The target is a bacterial UPF0033 domain-containing protein.

Target sequence: MSEEIKVDKVMDLKGLPCPMPILKVTKGIKEVEIGQVIEVWSTDPGSINDFPSWARTRGHEILKIDPNGTVTKFYIKRLV

Starting nanobody, numbered sequentially: EVQLVESGGGLVQAGGSLRLSCVASGITLDDGLHAWYRQPPGNERDWVATIVNHFTVYADSVKGRFTVSRDNAKNTLYLQMNSLEPEDTATYYCWDARAIIWGQGTLVTVSS

Predicted complex (target, then binder):
Amino acid sequence: MSEEIKVDKVMDLKGLPCPMPILKVTKGIKEVEIGQVIEVWSTDPGSINDFPSWARTRGHEILKIDPNGTVTKFYIKRLV
Amino acid sequence: EVQLVESGGGLVQAGGSLRLSCVASGITLDDGLHAWYRQPPGNERDWVATIVNHFTVYADSVKGRFTVSRDNAKNTLYLQMNSLEPEDTATYYCWDARAIIWGQGTLVTVSS
Repeated sequence: MSEEIKVDKVMDLKGLPCPMPILKVTKGIKEVEIGQVIEVWSTDPGSINDFPSWARTRGHEILKIDPNGTVTKFYIKRLV
Repeated sequence: EVQLVESGGGLVQAGGSLRLSCVASGITLDDGLHAWYRQPPGNERDWVATIVNHFTVYADSVKGRFTVSRDNAKNTLYLQMNSLEPEDTATYYCWDARAIIWGQGTLVTVSS
């Protein structure tokens, strides 16, 4: 049985280097309602390492990090 | 040259525990993104958990029962599986995002 997370917004940030993925996600998370989820696609190793601490600092929750393949997908729930 | 080798699988009764190991060679586990996946018989490979630095995140079906940890001195990633259920029966795989490789898998069978 697969677990499926309801996604309210998808952000394709493939190929963008640090700091662009973090900057774009900071703006993009505000475009969903509190309690809603964004799915972020990233290939930049620096940004991938930074997303957990970004989410903690901004008060959001990471629900899933799916690194299968060359693209890492982050599922981030807006909490504030 | 780069290898991930899973071990620790086996047959266990429901409610039991197992600890899986993923030993890396040719790559250092200490600051990468690593994940555990599982493939139930006849089904697709499902995500189980991810570790990046010291942050861990788990699939809802295993949260509270499974724990990922890393021993940098042994270059080994662990998956501690408690309160096992028959639905946890699968081949478990370790994944490294930097090398883009899978391990060969270790079979876990949970009997009712």

Every structure and binding outcome here comes from computation rather than experiment.

## Variant 1

Does Ile100His, in the binder's CDR3, favour or disfavour binding?

Prediction: It favours binding. Ile100 packs against target Thr70, whereas histidine hydrogen-bonds to the backbone of target Gly69. That bond may outweigh small losses elsewhere, including binder Ser61's bond to target Glu3. This becomes the working design.

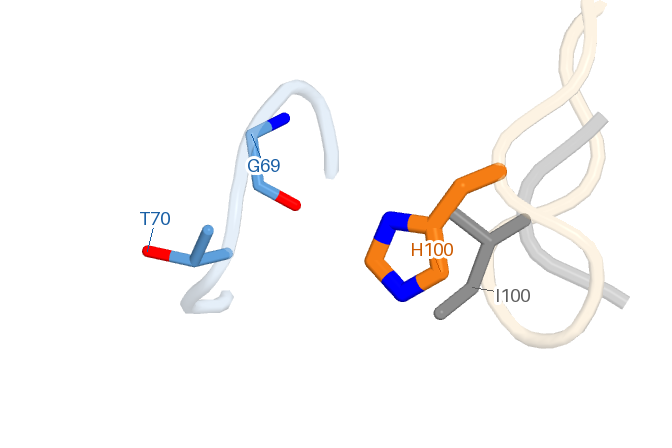
Ile100His near target Gly69 and Thr70, with the old side chain gray, the new one orange and target residues blue. Throughout, dashed lines are the polar contacts of just the one model drawn; the description keeps to bonds found in a majority of the models.

## Variant 2

Do Val57Gln in CDR2 and Trp95Tyr in CDR3 sacrifice binding strength?

Prediction: Yes, greatly, and no reliable complex emerges. Val57 lies against target Leu63 and Ile65, and Trp95 against target Pro67 and Asn68. Polar glutamine may suit its greasy neighbours poorly, but neither mutation is isolated. Both are dropped.

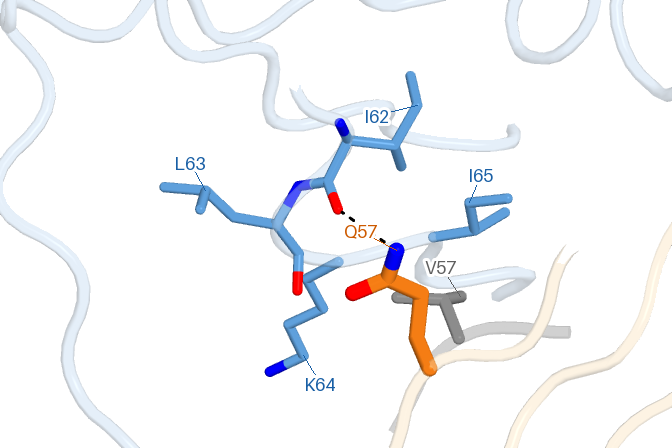
Val57Gln beside target Ile62, Leu63, Lys64 and Ile65.

## Variant 3

Is Gly32Tyr, in CDR1, favourable or unfavourable?

Prediction: Strongly unfavourable. Glycine makes no steady contact, while tyrosine reaches target Pro45, so the contacts do not explain the loss. The loop may need glycine's flexibility, and Gly32 stays.

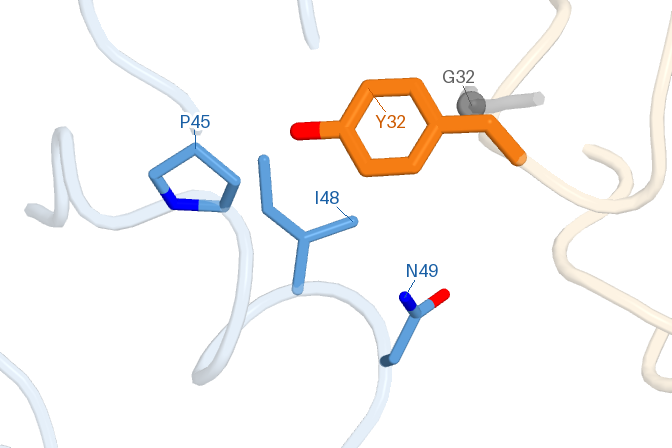
Gly32Tyr near target Pro45, Ile48 and Asn49.

## Variant 4

How do Thr50Ser and Ala59Leu, both in CDR2, affect binding?

Prediction: They favour it. Serine keeps threonine's hydrogen bond to the target Ile65 backbone but gives up packing on that residue, which binder Leu33 now touches. Leu59 reaches target Glu3, where alanine had no steady contact, and binder Ser61 regains its bond there. Either mutation could be responsible, and both join the working design.

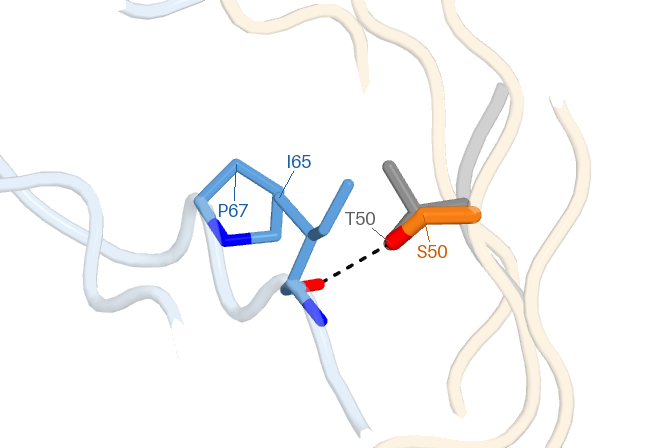
Thr50Ser beside target Ile65 and Pro67.

## Variant 5

Do Leu33Phe in CDR1 and Ala97Tyr in CDR3 cost binding strength?

Prediction: Yes, strength is sacrificed. Phenylalanine keeps leucine's contacts with target Ile48, Ile65 and Pro67 and adds Thr72. Ala97 only grazes Pro67, while tyrosine packs on Ile48. Binder Trp95 loses its hydrogen bond to the Pro67 backbone, suggesting that the added bulk shifts the fit. Neither is kept.

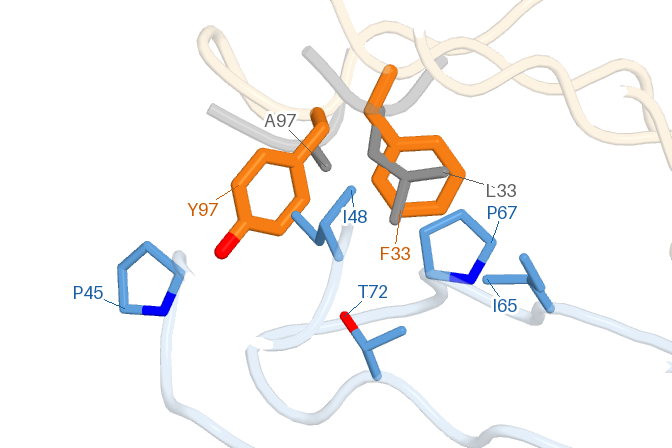
Leu33Phe and Ala97Tyr among target Pro45, Ile48, Ile65, Pro67 and Thr72.

## Variant 6

Does Phe55Leu, in CDR2, favour binding or disfavour it?

Prediction: Disfavours it. The phenylalanine ring spans target Pro52, Ile62 and Ile65, while leucine holds only Pro52. The smaller side chain probably leaves this hydrophobic patch underfilled, so Phe55 stays.

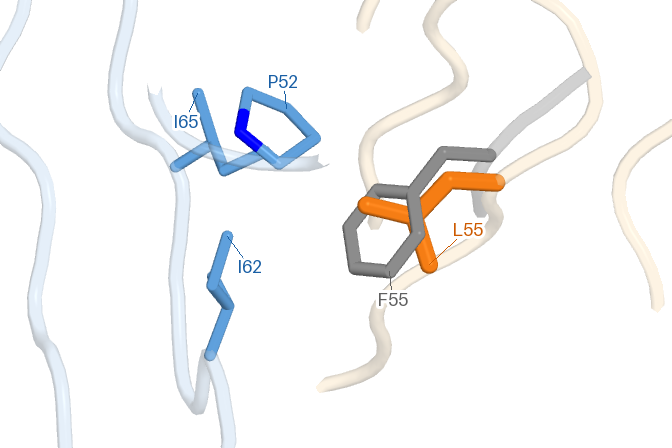
Phe55Leu against target Pro52, Ile62 and Ile65.

## Variant 7

What does Val52Tyr, in CDR2, do to binding?

Prediction: It strongly disfavours binding. Valine lightly brushes target Ile48, Asn49, Pro52 and Ile65. Tyrosine packs on Ile48 and Asn49 and hydrogen-bonds to the latter. These gains do not account for the result, though the ring may be too large here. Val52 stays.

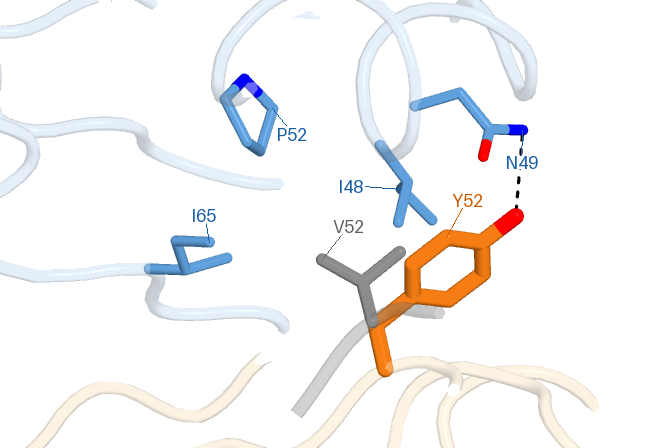
Val52Tyr among target Ile48, Asn49, Pro52 and Ile65.

## Variant 8

Does Phe55Met sacrifice binding strength?

Prediction: Yes, strength falls. Methionine retains target Pro52 and Ile62 but, like leucine, misses Ile65. A flexible chain seems a poor substitute for the broad ring, which is retained.

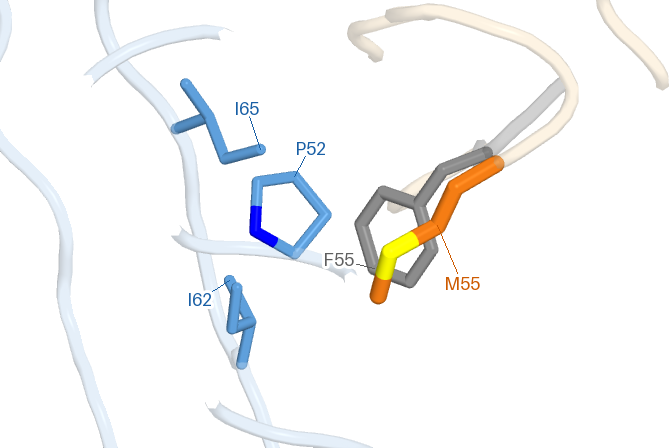
Phe55Met against target Pro52, Ile62 and Ile65.

## Variant 9

Do Ser50Thr and Val52Thr together help binding or hinder it?

Prediction: They hinder it greatly. Thr50 keeps the backbone bond and packs on target Ile65 again, while Thr52 settles against target Ile48. Binder Leu33 loses Ile65, and binder Val57 loses target Leu63. The pair alone cannot show which mutation matters, and both are discarded.

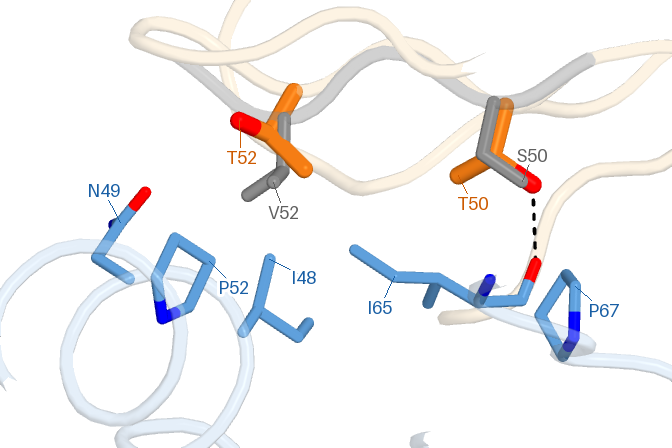
Ser50Thr and Val52Thr near target Ile48, Asn49, Pro52, Ile65 and Pro67.

## Variant 10

Do Leu33Asn and Ser50Arg favour or disfavour binding?

Prediction: They strongly disfavour it, leaving no dependable binding arrangement. Asparagine replaces a leucine nestled among hydrophobic target residues, and long, charged arginine replaces the small serine bonded to target Ile65. Either could disrupt the fit, and neither is carried forward.

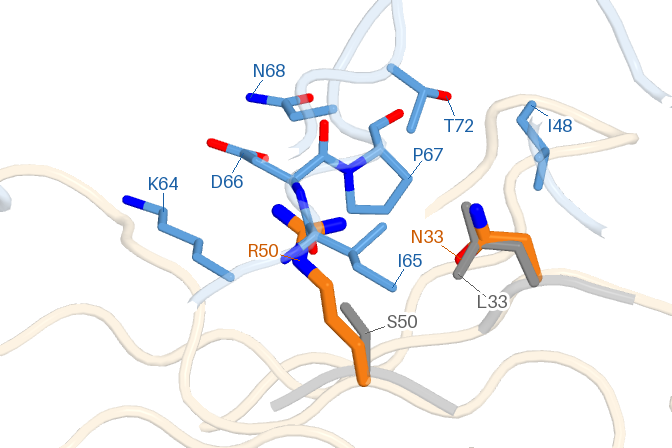
Leu33Asn and Ser50Arg laid onto the earlier design's pose, around target Ile48, Ile65 and Pro67.

## Variant 11

Does Leu33Arg give up binding strength?

Prediction: Yes, a great deal, and the binder cannot be placed with confidence. Leucine's target partners, Ile48, Ile65 and Pro67, are nonpolar, and burying a charge among them is probably costly. Leu33 stays.

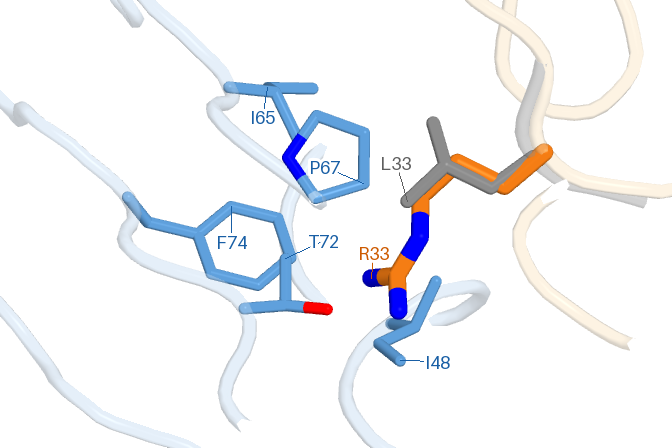
Leu33Arg laid onto the earlier design's pose, near target Ile48, Ile65, Pro67, Thr72 and Phe74.

## Variant 12

On its own, does Leu33Phe favour binding or disfavour it?

Prediction: Disfavours it. The ring again adds target Thr72 to leucine's contacts, so this mutation is harmful even without Ala97Tyr. Shape may matter more than reach here, and leucine is kept.

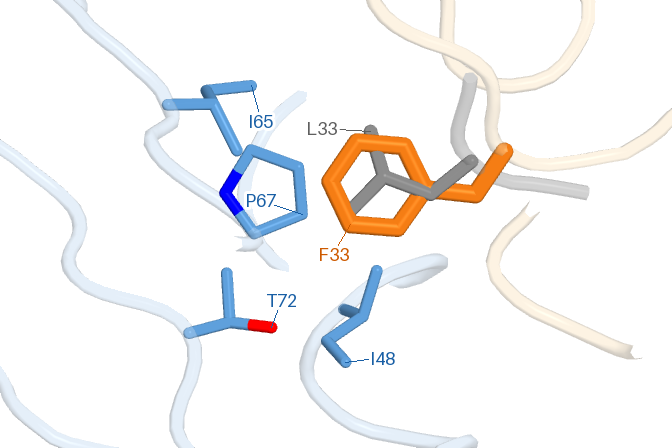
Leu33Phe among target Ile48, Ile65, Pro67 and Thr72.

## Variant 13

How does Val52Thr alone affect binding?

Prediction: It strongly disfavours binding. The binder docks differently, with threonine hydrogen-bonding to target Glu61 and packing on Leu63, away from valine's neighbours. Threonine is about valine's size, so its hydroxyl is the likely problem, and could also explain variant 9. Val52 remains.

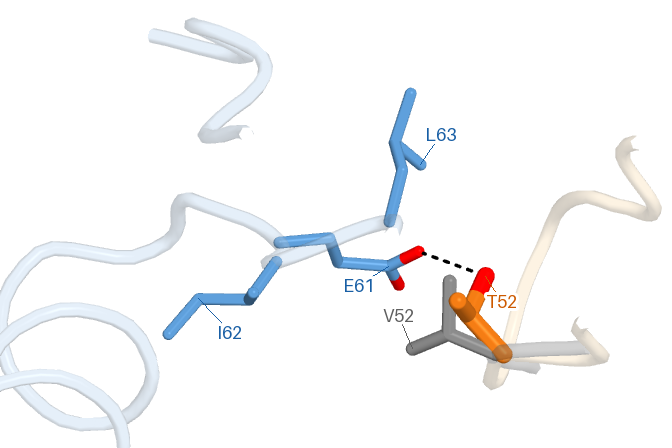
Val52Thr near target Glu61, Ile62 and Leu63, with the old binder laid onto the new pose.

## Variant 14

Does Trp95Leu, in CDR3, sacrifice binding strength?

Prediction: No, strength improves. Leucine keeps the packing on target Pro67, while giving up tryptophan's hydrogen bond to that residue's backbone and its contact with Asn68. Binder Ala97 now packs on Pro67 too, suggesting that a smaller side chain lets CDR3 sit closer. Leu95 joins the working design.

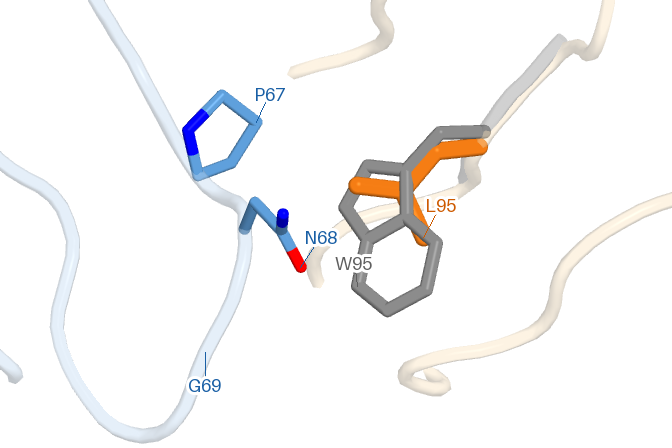
Trp95Leu beside target Pro67, Asn68 and Gly69.

## Variant 15

Is Ser50Glu favourable or unfavourable for binding?

Prediction: Strongly unfavourable, with no trustworthy complex. Serine's hydroxyl bonds to the target Ile65 backbone, and glutamate probably brings too much length and charge to this close contact. Ser50 stays.

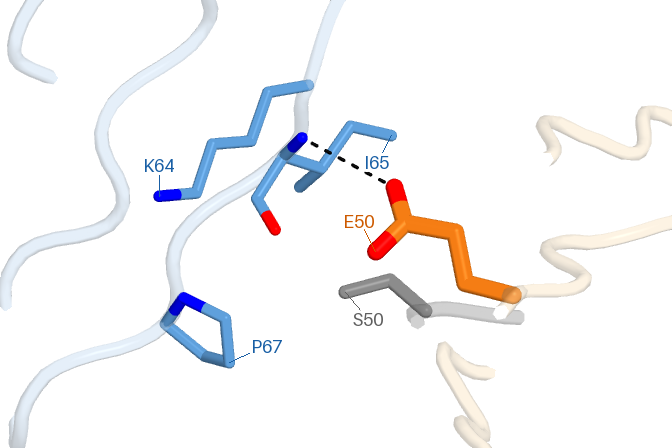
Ser50Glu near target Lys64, Ile65 and Pro67.

## Variant 16

Does Leu33Met favour or disfavour binding?

Prediction: It disfavours binding. Like phenylalanine, methionine keeps target Ile48, Ile65 and Pro67 and extends to Thr72. Binder Val52 also shifts from target Asn49 to Ile48. The shorter, branched leucine seems to fit better and is retained.

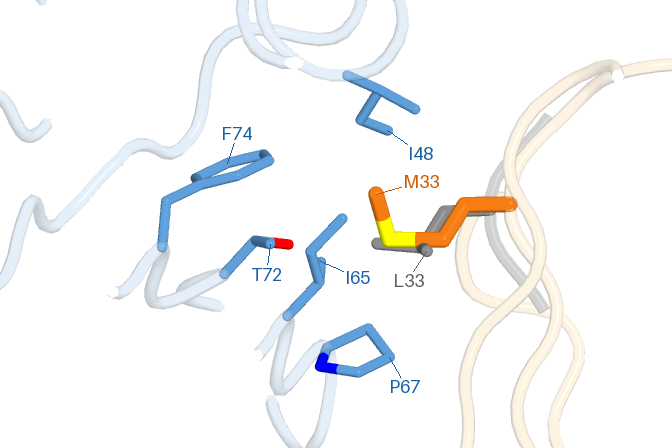
Leu33Met among target Ile48, Ile65, Pro67, Thr72 and Phe74.

## Variant 17

Does Leu95Ile sacrifice binding strength?

Prediction: No, strength is about the same. Both side chains pack on target Pro67, although with isoleucine binder Ala97 loses its own contact there. Without a clear gain, Leu95 stays.

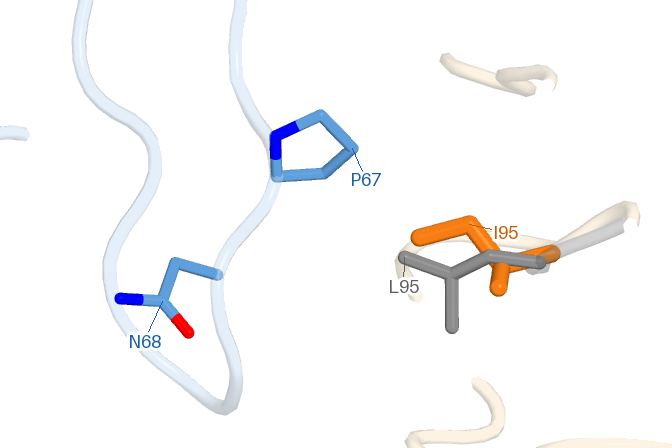
Leu95Ile beside target Pro67 and Asn68.

## What this target wants

The best design is variant 14, carrying Ile100His, Thr50Ser, Ala59Leu and Trp95Leu. It is predicted to bind far better than the start, with a confidently modelled interface.

Final sequence: EVQLVESGGGLVQAGGSLRLSCVASGITLDDGLHAWYRQPPGNERDWVASIVNHFTVYLDSVKGRFTVSRDNAKNTLYLQMNSLEPEDTATYYCLDARAHIWGQGTLVTVSS

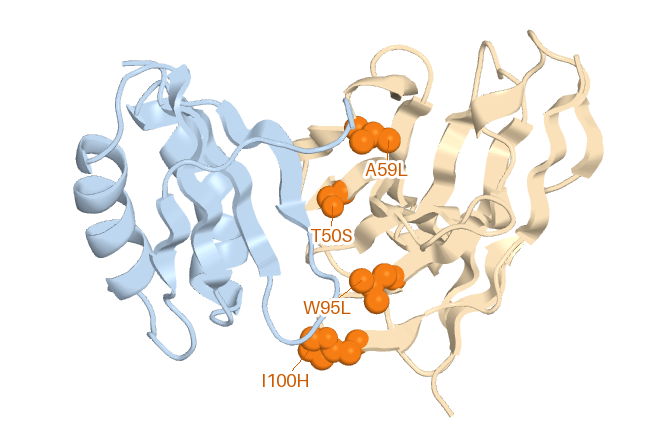
The whole final complex, with the target pale blue, the binder pale orange and the side chains that differ from the start as orange spheres.

The predictions favour well-fitted hydrophobic side chains around target Ile65 and Pro67. On the binder, that means leucine at 33, valine at 52, phenylalanine at 55 to span target Pro52, Ile62 and Ile65, and leucine or isoleucine at 95. Binder Ala35, Val57 and Ala97 complete this surface.

Hydrogen bonds hold its edges. Binder Trp47 and a small hydroxyl side chain at 50 meet the target Ile65 backbone, binder Tyr37 bonds to target Asp66 and the Asn68 backbone, and binder Ser61 bonds to target Glu3. Ser50 and Leu59 are favoured as a pair. His100 is also favoured, though its bond to target Gly69 is not among the final model's steady contacts.

The predictions argue against arginine at binder position 33, glutamate at 50, threonine at 52 and loss of the ring at 55. They also disfavour the larger side chains tried at 32, 33 and 52, even where these touch more of the target.